Target, ORF 135 (possibly a single domain of it): MSDANKDIRETIWEYQVSYSELYRELGWPCGYSTLTNRINGDIALSSSKKQQIKESCERILKRRKLVDRLQAISQRELRSYIKNHGVKMQDIAKEIGISNSALSWCLTGKSKLTDKRRRDIIDAVDKIHKEQNYG

Starting binder, a 73-residue minibinder: SSEAEREYWRRFRRKVEELVREALEGDDPELLEGILAVLKSRMRDAAAEGDWEDVRELASLIRIVRRAMKKLQ

Modelled complex:
Amino acid sequence: MSDANKDIRETIWEYQVSYSELYRELGWPCGYSTLTNRINGDIALSSSKKQQIKESCERILKRRKLVDRLQAISQRELRSYIKNHGVKMQDIAKEIGISNSALSWCLTGKSKLTDKRRRDIIDAVDKIHKEQNYG
Amino acid sequence: SSEAEREYWRRFRRKVEELVREALEGDDPELLEGILAVLKSRMRDAAAEGDWEDVRELASLIRIVRRAMKKLQ
């Protein structure tokens, strides 16, 4: 009686879903703050809307797991590739035109490792390794 | 390198095919739809960067997923 939407907030929490992710997944015709105010407010969301939120959380989690399963090379494997070729991180960053921090972030999972970034890193490692050993 | 990139796409293809087989064995069209969504998102990103070899690889994998989706119809 005192908190009509506690159950759905607990669900969102358990799935570790942000309101931003949920907003994008739901596609409701309201603004972001309208969504968050409704979830945090005292007026009960309908059973239908609560079910939509739960299903969206389930889809988000499923997608995260699927993306993880579809990685052909992990950040750990890529870091091992760099180490095994004896190439310095700063030289890779310079070669591909990003900061040392940006390179570190994608290699440690703090930012997305796109197909382009993965390829750029591997190509840089190969090029620098070749230059170090064969001129 | 060209060889490293070819090996990456061979490994990625094997992972896609494994998940497609799992979906077919489990009669799970939602899994196929999920795989398709991931591949399309990556293809959109590749096209935005002008990475046309990536687009070609992903389009080939998308065709595999779509054929599997037809099998579950």

The site is largely helical and has two parts. One target helix presents the nonpolar Leu66, Leu70 and Ile73 alongside Arg69, and is met by the binder's first two helices. A neighbouring charged patch, comprising target Lys112, Asp115, Arg118 and Arg119, forms salt bridges with binder Asp45, Arg42, Glu5, Asp51 and Asp54. All structures here are models, and every effect on binding is a prediction drawn from them, not a measurement.

## Step 1: L31F and G34S

L31F and G34S together sharply reduce predicted binding. Both positions lie in binder helix 2 and originally only graze target Leu66. Phe31 now rests against that leucine, while Ser34 remains marginal. The added contact does not explain the loss, and the starting binder remains the parent sequence.

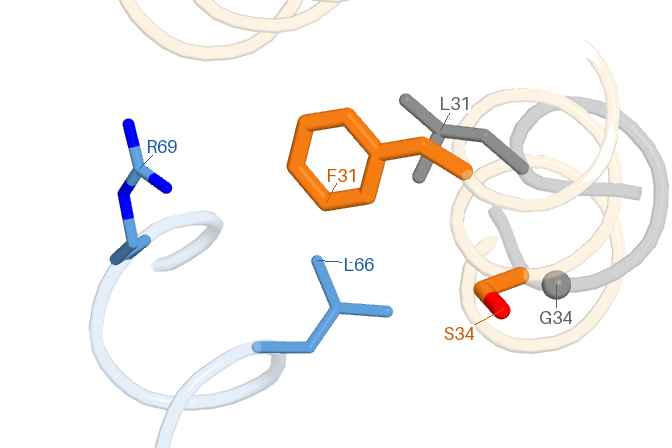
L31F and G34S near target Leu66 and Arg69, with old side chains in gray, new ones in orange and target residues in blue. Dashes in these pictures mark polar contacts in a single prediction; some don't hold up in repeat predictions, and the text doesn't count them.

## Step 2: I35Q and D45I

For I35Q with D45I, the computed verdict is a greatly impaired binder. In helix 2, Ile35 gives up its nonpolar contact with target Leu66, and Asp45 its salt bridge to target Lys112. The binder adopts a different pose, in which Gln35 makes a backbone hydrogen bond with target Ser111 and Ile45 has no steady partner. Either lost contact could be responsible.

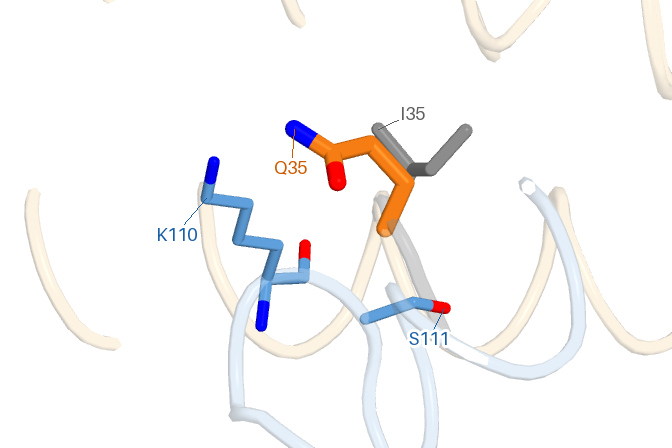
I35Q near target Lys110 and Ser111, with the old binder laid onto the new pose.

## Step 3: Y8S and F12N

The variant carrying Y8S and F12N is predicted to bind far more loosely than the parent sequence. In helix 1, Tyr8 lies against target Ala72, Ile73 and Arg118 and hydrogen-bonds to Asp115, while binder Phe12 covers target Leu70. With small polar residues in their place, the binder cannot be positioned reliably, suggesting that one or both rings anchor it.

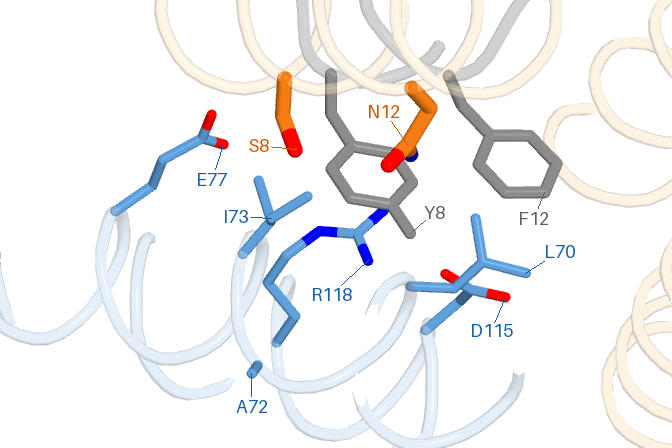
Y8S and F12N with target Leu70, Ala72, Ile73, Glu77, Asp115 and Arg118.

## Step 4: L19I and E30M

L19I and E30M yield a much looser modelled complex. Leu19, in helix 1, sits against target Arg69 and Leu70, which Ile19 only brushes. In helix 2, Met30 loses the glutamate's faint contact with target Lys62. Binder Tyr8 also trades target Ala72, Ile73 and Asp115 for Ser74. The loss cannot be assigned to either substitution.

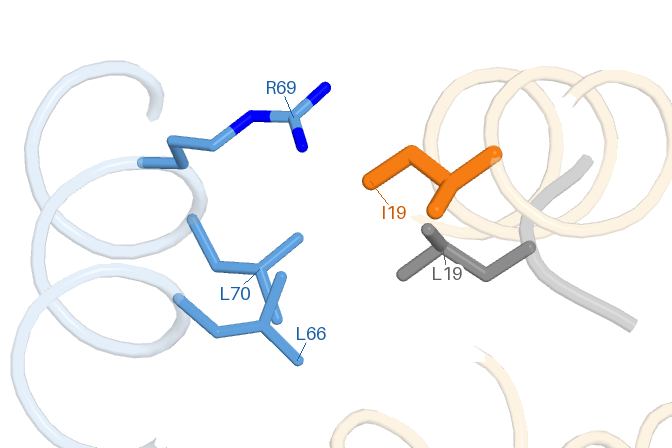
L19I near target Leu66, Arg69 and Leu70.

## Step 5: L19I and M69Q

With L19I and M69Q, the binder is expected to hold the target about as firmly as before. Ile19 here keeps target Arg69 and Leu70 and adds Leu66. Binder position 69, in helix 3, has no steady target contact as either residue. Isoleucine thus appears tolerable at 19, although the parent sequence stays unchanged.

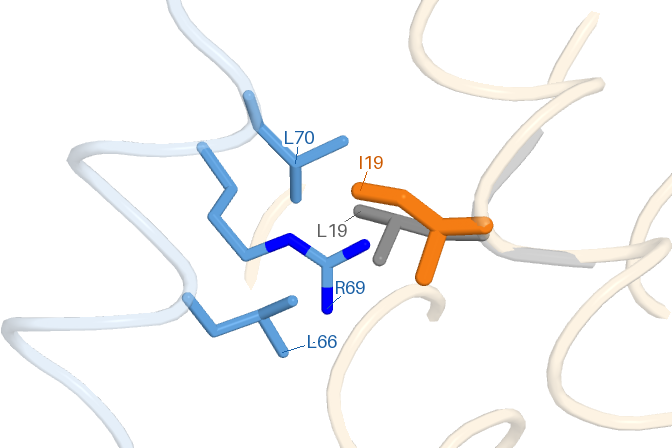
L19I beside target Leu66, Arg69 and Leu70.

## Step 6: L19I and G34Q

L19I and G34Q push predicted binding upward. Gln34 reaches target Arg63, whereas glycine only skimmed Leu66, and Ile19 retains target Leu70 but not Arg69. The pose shifts: binder Ala4 meets target Tyr81, and binder Tyr8 leaves target Ala72 and Asp115 to hydrogen-bond with Ser74.

Since L19I brought no gain with its other partners, glutamine is the likelier contributor, perhaps through its reach and its greater helix propensity than glycine. Both substitutions enter the parent sequence.

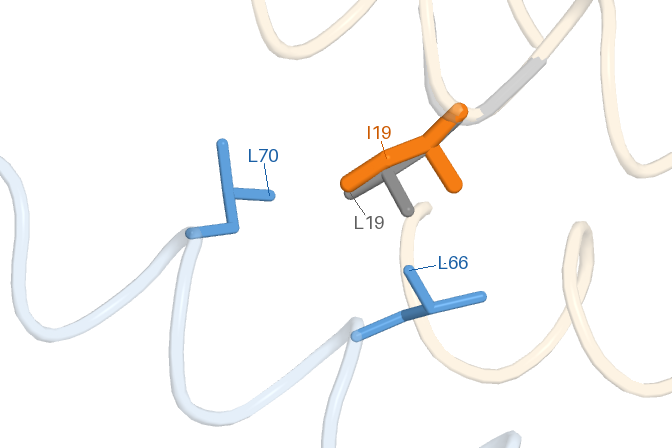
L19I near target Leu66 and Leu70, with the old binder laid onto the new pose.

## Step 7: R11K and K15L

R11K and K15L boost predicted binding. In helix 1, Lys11 preserves the arginine's salt bridge to target Glu77. Lys15 touched only target Leu70, whereas Leu15 spans Arg69, Leu70 and Ile73. Binder Glu18 gains a salt bridge to target Arg69, and binder Ile19 moves from target Leu70 to Leu66.

Leucine plausibly suits this nonpolar patch and removes a positive charge near target Arg69, though its effect is not isolated. Both substitutions are carried forward into the parent sequence.

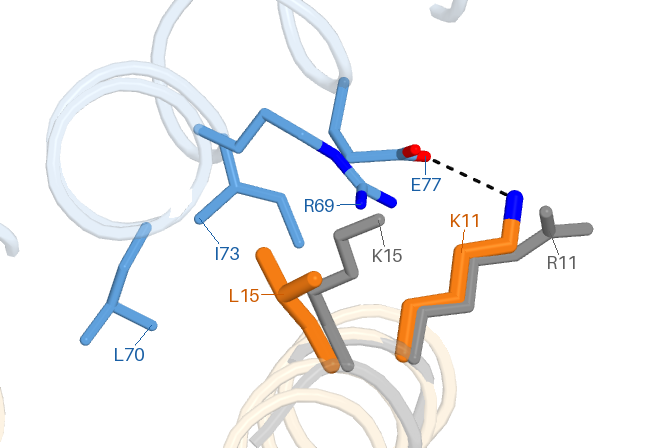
K15L and R11K facing target Arg69, Leu70, Ile73 and Glu77.

## Step 8: E5M and E30L

The computed verdict on E5M with E30L is a roughly equivalent binder. Met5, in helix 1, exchanges salt bridges to target Arg118 and Arg119 for packing against both and Ile122. Leu30 keeps the glutamate's contact with target Arg63 and adds Arg24. New packing may offset the lost charge pairs and the lost hydrogen bonds from binder Tyr8 and Arg42 to target Ser74. Neither substitution is kept.

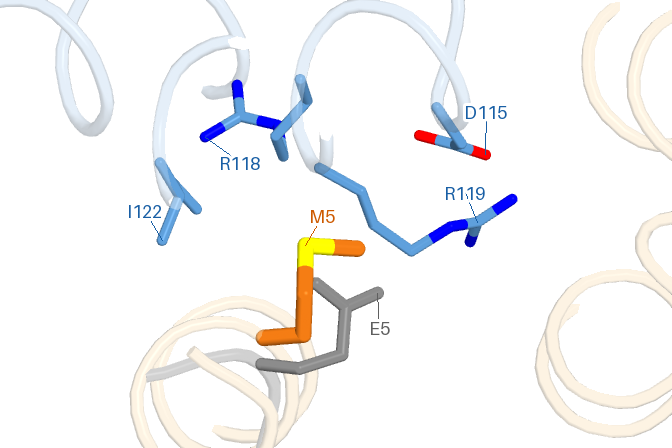
E5M among target Asp115, Arg118, Arg119 and Ile122.

## Step 9: E30D and R42N

E30D and R42N give a binder predicted to be far looser than the parent sequence. The shorter Asp30 no longer reaches target Arg63. Arg42, in helix 2, linked the two parts of the site through a hydrogen bond to target Ser74 and a salt bridge to Asp115; Asn42 instead lies against target Arg76. The pose shifts, and binder Glu5 loses target Arg118. Shortening either side chain may be the cause.

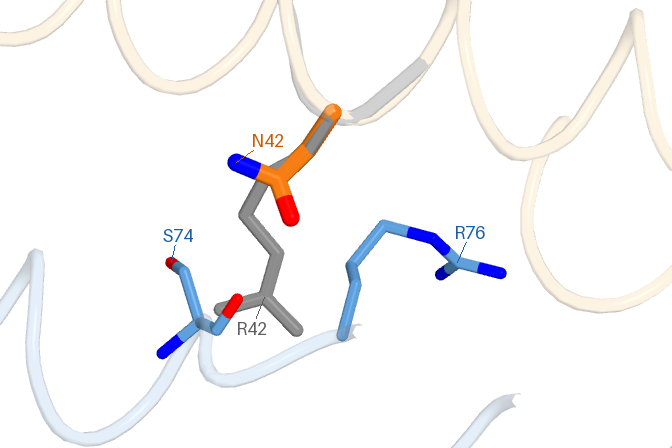
R42N near target Ser74 and Arg76, with the old binder laid onto the new pose.

## Step 10: D28Y and L39S

D28Y and L39S yield much weaker predicted binding. Asp28, in a binder loop, forms a salt bridge with target Arg63 that tyrosine cannot make. Leu39, in helix 2, has no steady target contact and may instead support the binder's fold. The variant's placement is too uncertain for new contacts to be read.

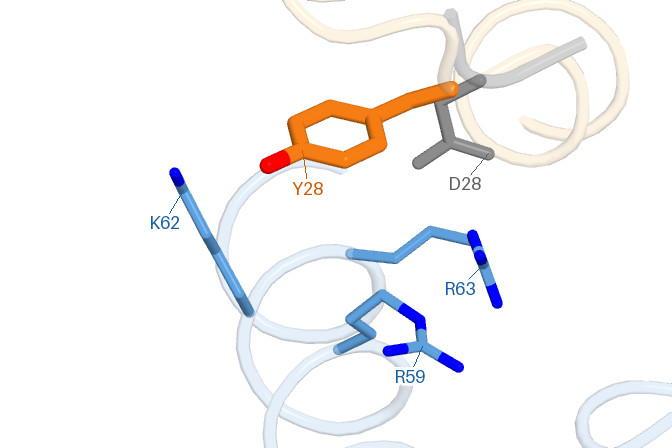
D28Y near target Arg59, Lys62 and Arg63, with the variant laid onto the earlier design's pose.

## Step 11: L15F and E49S

With L15F and E49S, the modelled binder holds the target less firmly. Phe15 covers the same target residues as leucine, Arg69, Leu70 and Ile73, but binder Glu18 loses its salt bridge to target Arg69 and binder Ile19 slips from target Leu66 to Leu70. Ser49, in helix 2, gives up only a glancing contact with target Lys116. The bulkier ring may be unsettling its neighbours.

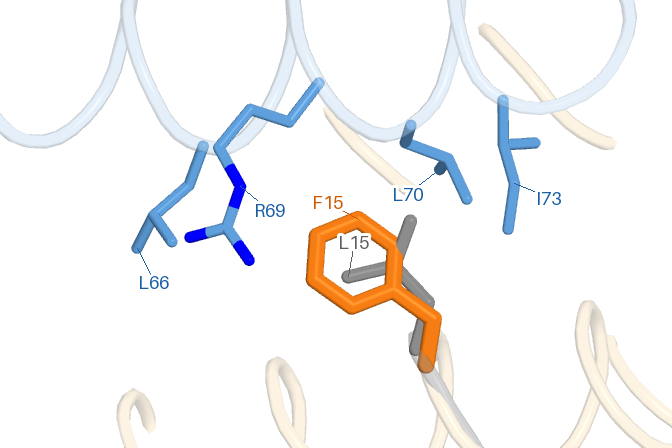
L15F against target Leu66, Arg69, Leu70 and Ile73.

## Step 12: Y8T and L15Y

Y8T and L15Y push predicted binding steeply downward. Thr8 still touches target Ser74 and Arg118, but loses Glu77 and hydrogen-bonds to Arg118 instead of Ser74. Tyr15 keeps the leucine's partners, yet, as with phenylalanine, the salt bridge from binder Glu18 to target Arg69 disappears. Binder Glu5 also loses its bridge to target Arg119. Too little bulk at 8 and too much at 15 may both contribute.

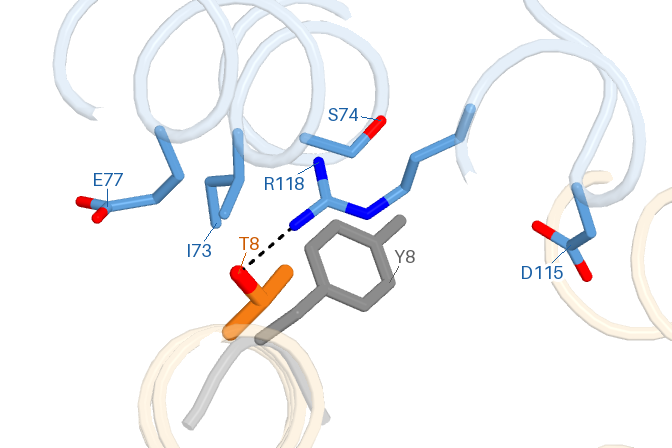
Y8T with target Ile73, Ser74, Glu77, Asp115 and Arg118.

## Step 13: E5K and E18L

E5K and E18L greatly reduce predicted binding. Both remove helix 1 carboxylates that pair with target arginines. Lys5 puts a positive charge close to target Arg119, and Leu18 gives up target Arg69 for a faint contact with Leu66. Binder Asp54 also loses its bridge to target Arg119. Charge repulsion probably compounds the missing salt bridges.

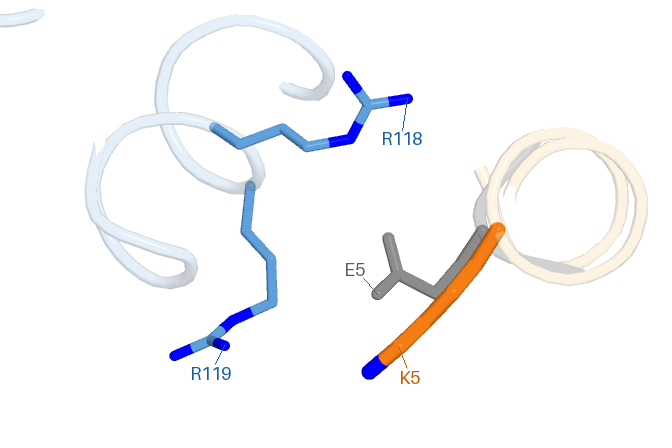
E5K facing target Arg118 and Arg119.

## Step 14: E30F and D54N

For E30F with D54N, the predicted verdict is essentially no change. Phe30, like leucine earlier, lies against target Arg24 and Arg63. Asp54, in helix 3, pairs with target Arg119 but sits close to the like-charged target Asp115; Asn54 gives up that salt bridge and hydrogen-bonds to Asp115. Relief of repulsion may balance the loss. The parent sequence is retained.

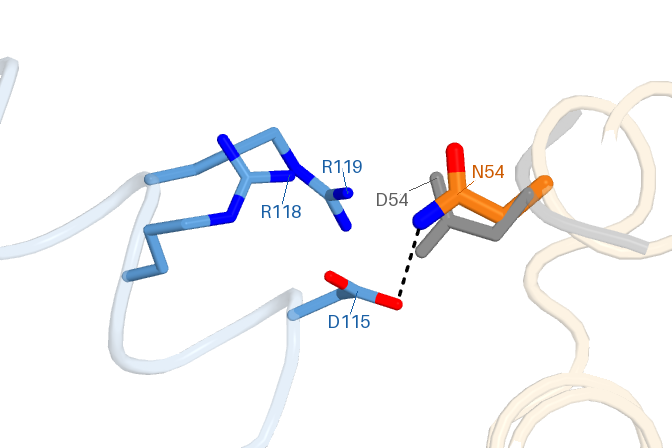
D54N near target Asp115, Arg118 and Arg119.

## Step 15: E5A and L15F

The combination of E5A and L15F is expected to bind far more loosely than the parent sequence. Ala5 loses both salt bridges and scarcely reaches target Arg118. Phe15 again keeps the leucine's contacts while binder Glu18 and Ile19 lose target Arg69 and Leu66, respectively. The drop is larger than in step 11, suggesting a cost for alanine, which lacks the packing that methionine offered.

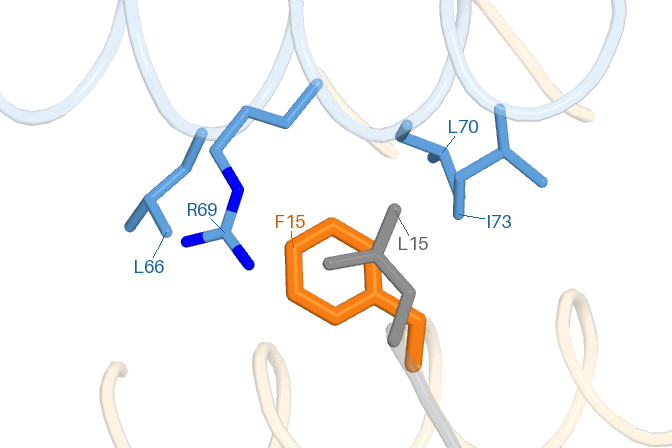
L15F with target Leu66, Arg69, Leu70 and Ile73.

## Step 16: E18M and Q34Y

E18M and Q34Y yield a far weaker binder in the model. Met18 replaces the salt bridge to target Arg69 with nonpolar contact at Leu66. Tyr34 touches target Arg63 and Val67, just as glutamine does. The lost bridge is the clearer change, although a cost from tyrosine's bulk cannot be excluded.

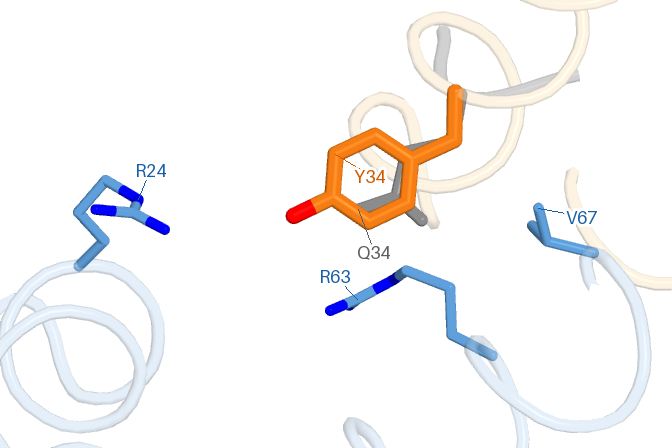
Q34Y near target Arg24, Arg63 and Val67.

## Step 17: E18S and L39Y

With E18S and L39Y, the predicted hold on the target is much less firm. Ser18 loses the bridge to target Arg69 and finds no steady partner. Tyr39 only grazes target Leu70, while binder Val38 loses that leucine and binder Arg42 its hydrogen bond to target Ser74. Removal of Glu18 again accompanies a large drop, though tyrosine may also disturb helix 2.

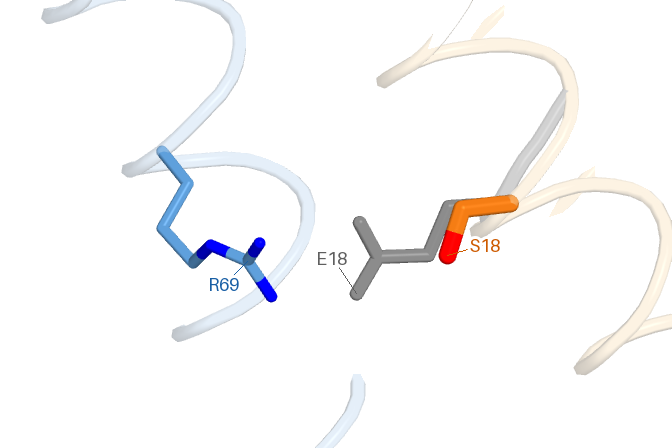
E18S near target Arg69.

## Step 18: E5D and E30Q

E5D and E30Q leave predicted binding about where it was. Asp5 keeps the salt bridges to target Arg118 and Arg119, and Gln30 keeps the contact with target Arg63. The shorter acid apparently suffices at 5, and position 30 seems to need reach more than charge. Neither substitution is adopted.

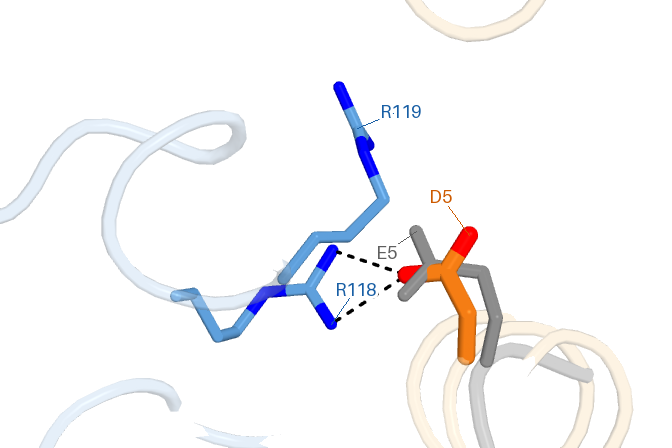
E5D facing target Arg118 and Arg119.

## The best design and what the target favors

The best design is the parent sequence from step 7, carrying R11K, K15L, L19I and G34Q. Its interface is modelled with confidence, and it is predicted to bind far better than the starting binder.

Final binder: SSEAEREYWRKFRRLVEEIVREALEGDDPELLEQILAVLKSRMRDAAAEGDWEDVRELASLIRIVRRAMKKLQ

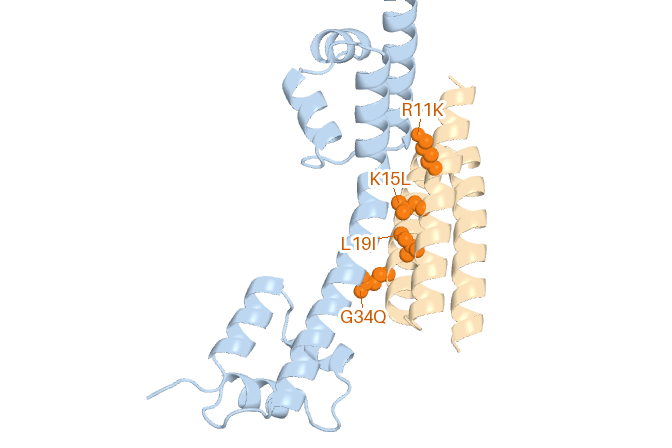
The whole final complex, with the target in pale blue, the binder in pale orange and side chains that differ from the start as orange spheres.

Most substitutions were tested only in pairs, so preferences at single positions are inferences. The predictions favor a nonpolar centre, with binder Phe12, Leu15, Ile19, Ile35 and Val38 covering target Leu66, Leu70 and Ile73. Leucine appears the best fit tried at binder position 15, and Tyr8 supplies a large side chain against target Ser74, Glu77 and Arg118. Binder Gln34 extends the interface to target Arg63 and Val67.

Around this centre, the predictions favor complementary charges. Binder Glu18 pairs with target Arg69, and every variant that loses this bridge fares worse. Binder Asp28 and Asp45 meet target Arg63 and Lys112, while binder Lys11 and Arg42 meet target Glu77 and Asp115. Binder position 5 accepts either acid, or methionine, against target Arg118 and Arg119. Position 30 tolerates varied side chains that stay in contact with target Arg63, and position 54 accepts aspartate or asparagine.

The changes to avoid, on these predictions, are aromatic rings at binder position 15, lysine or alanine at 5, small polar residues at 8 and 12, removal of the charges at 18, 28, 42 or 45, and polar replacements for Ile35 or Leu39.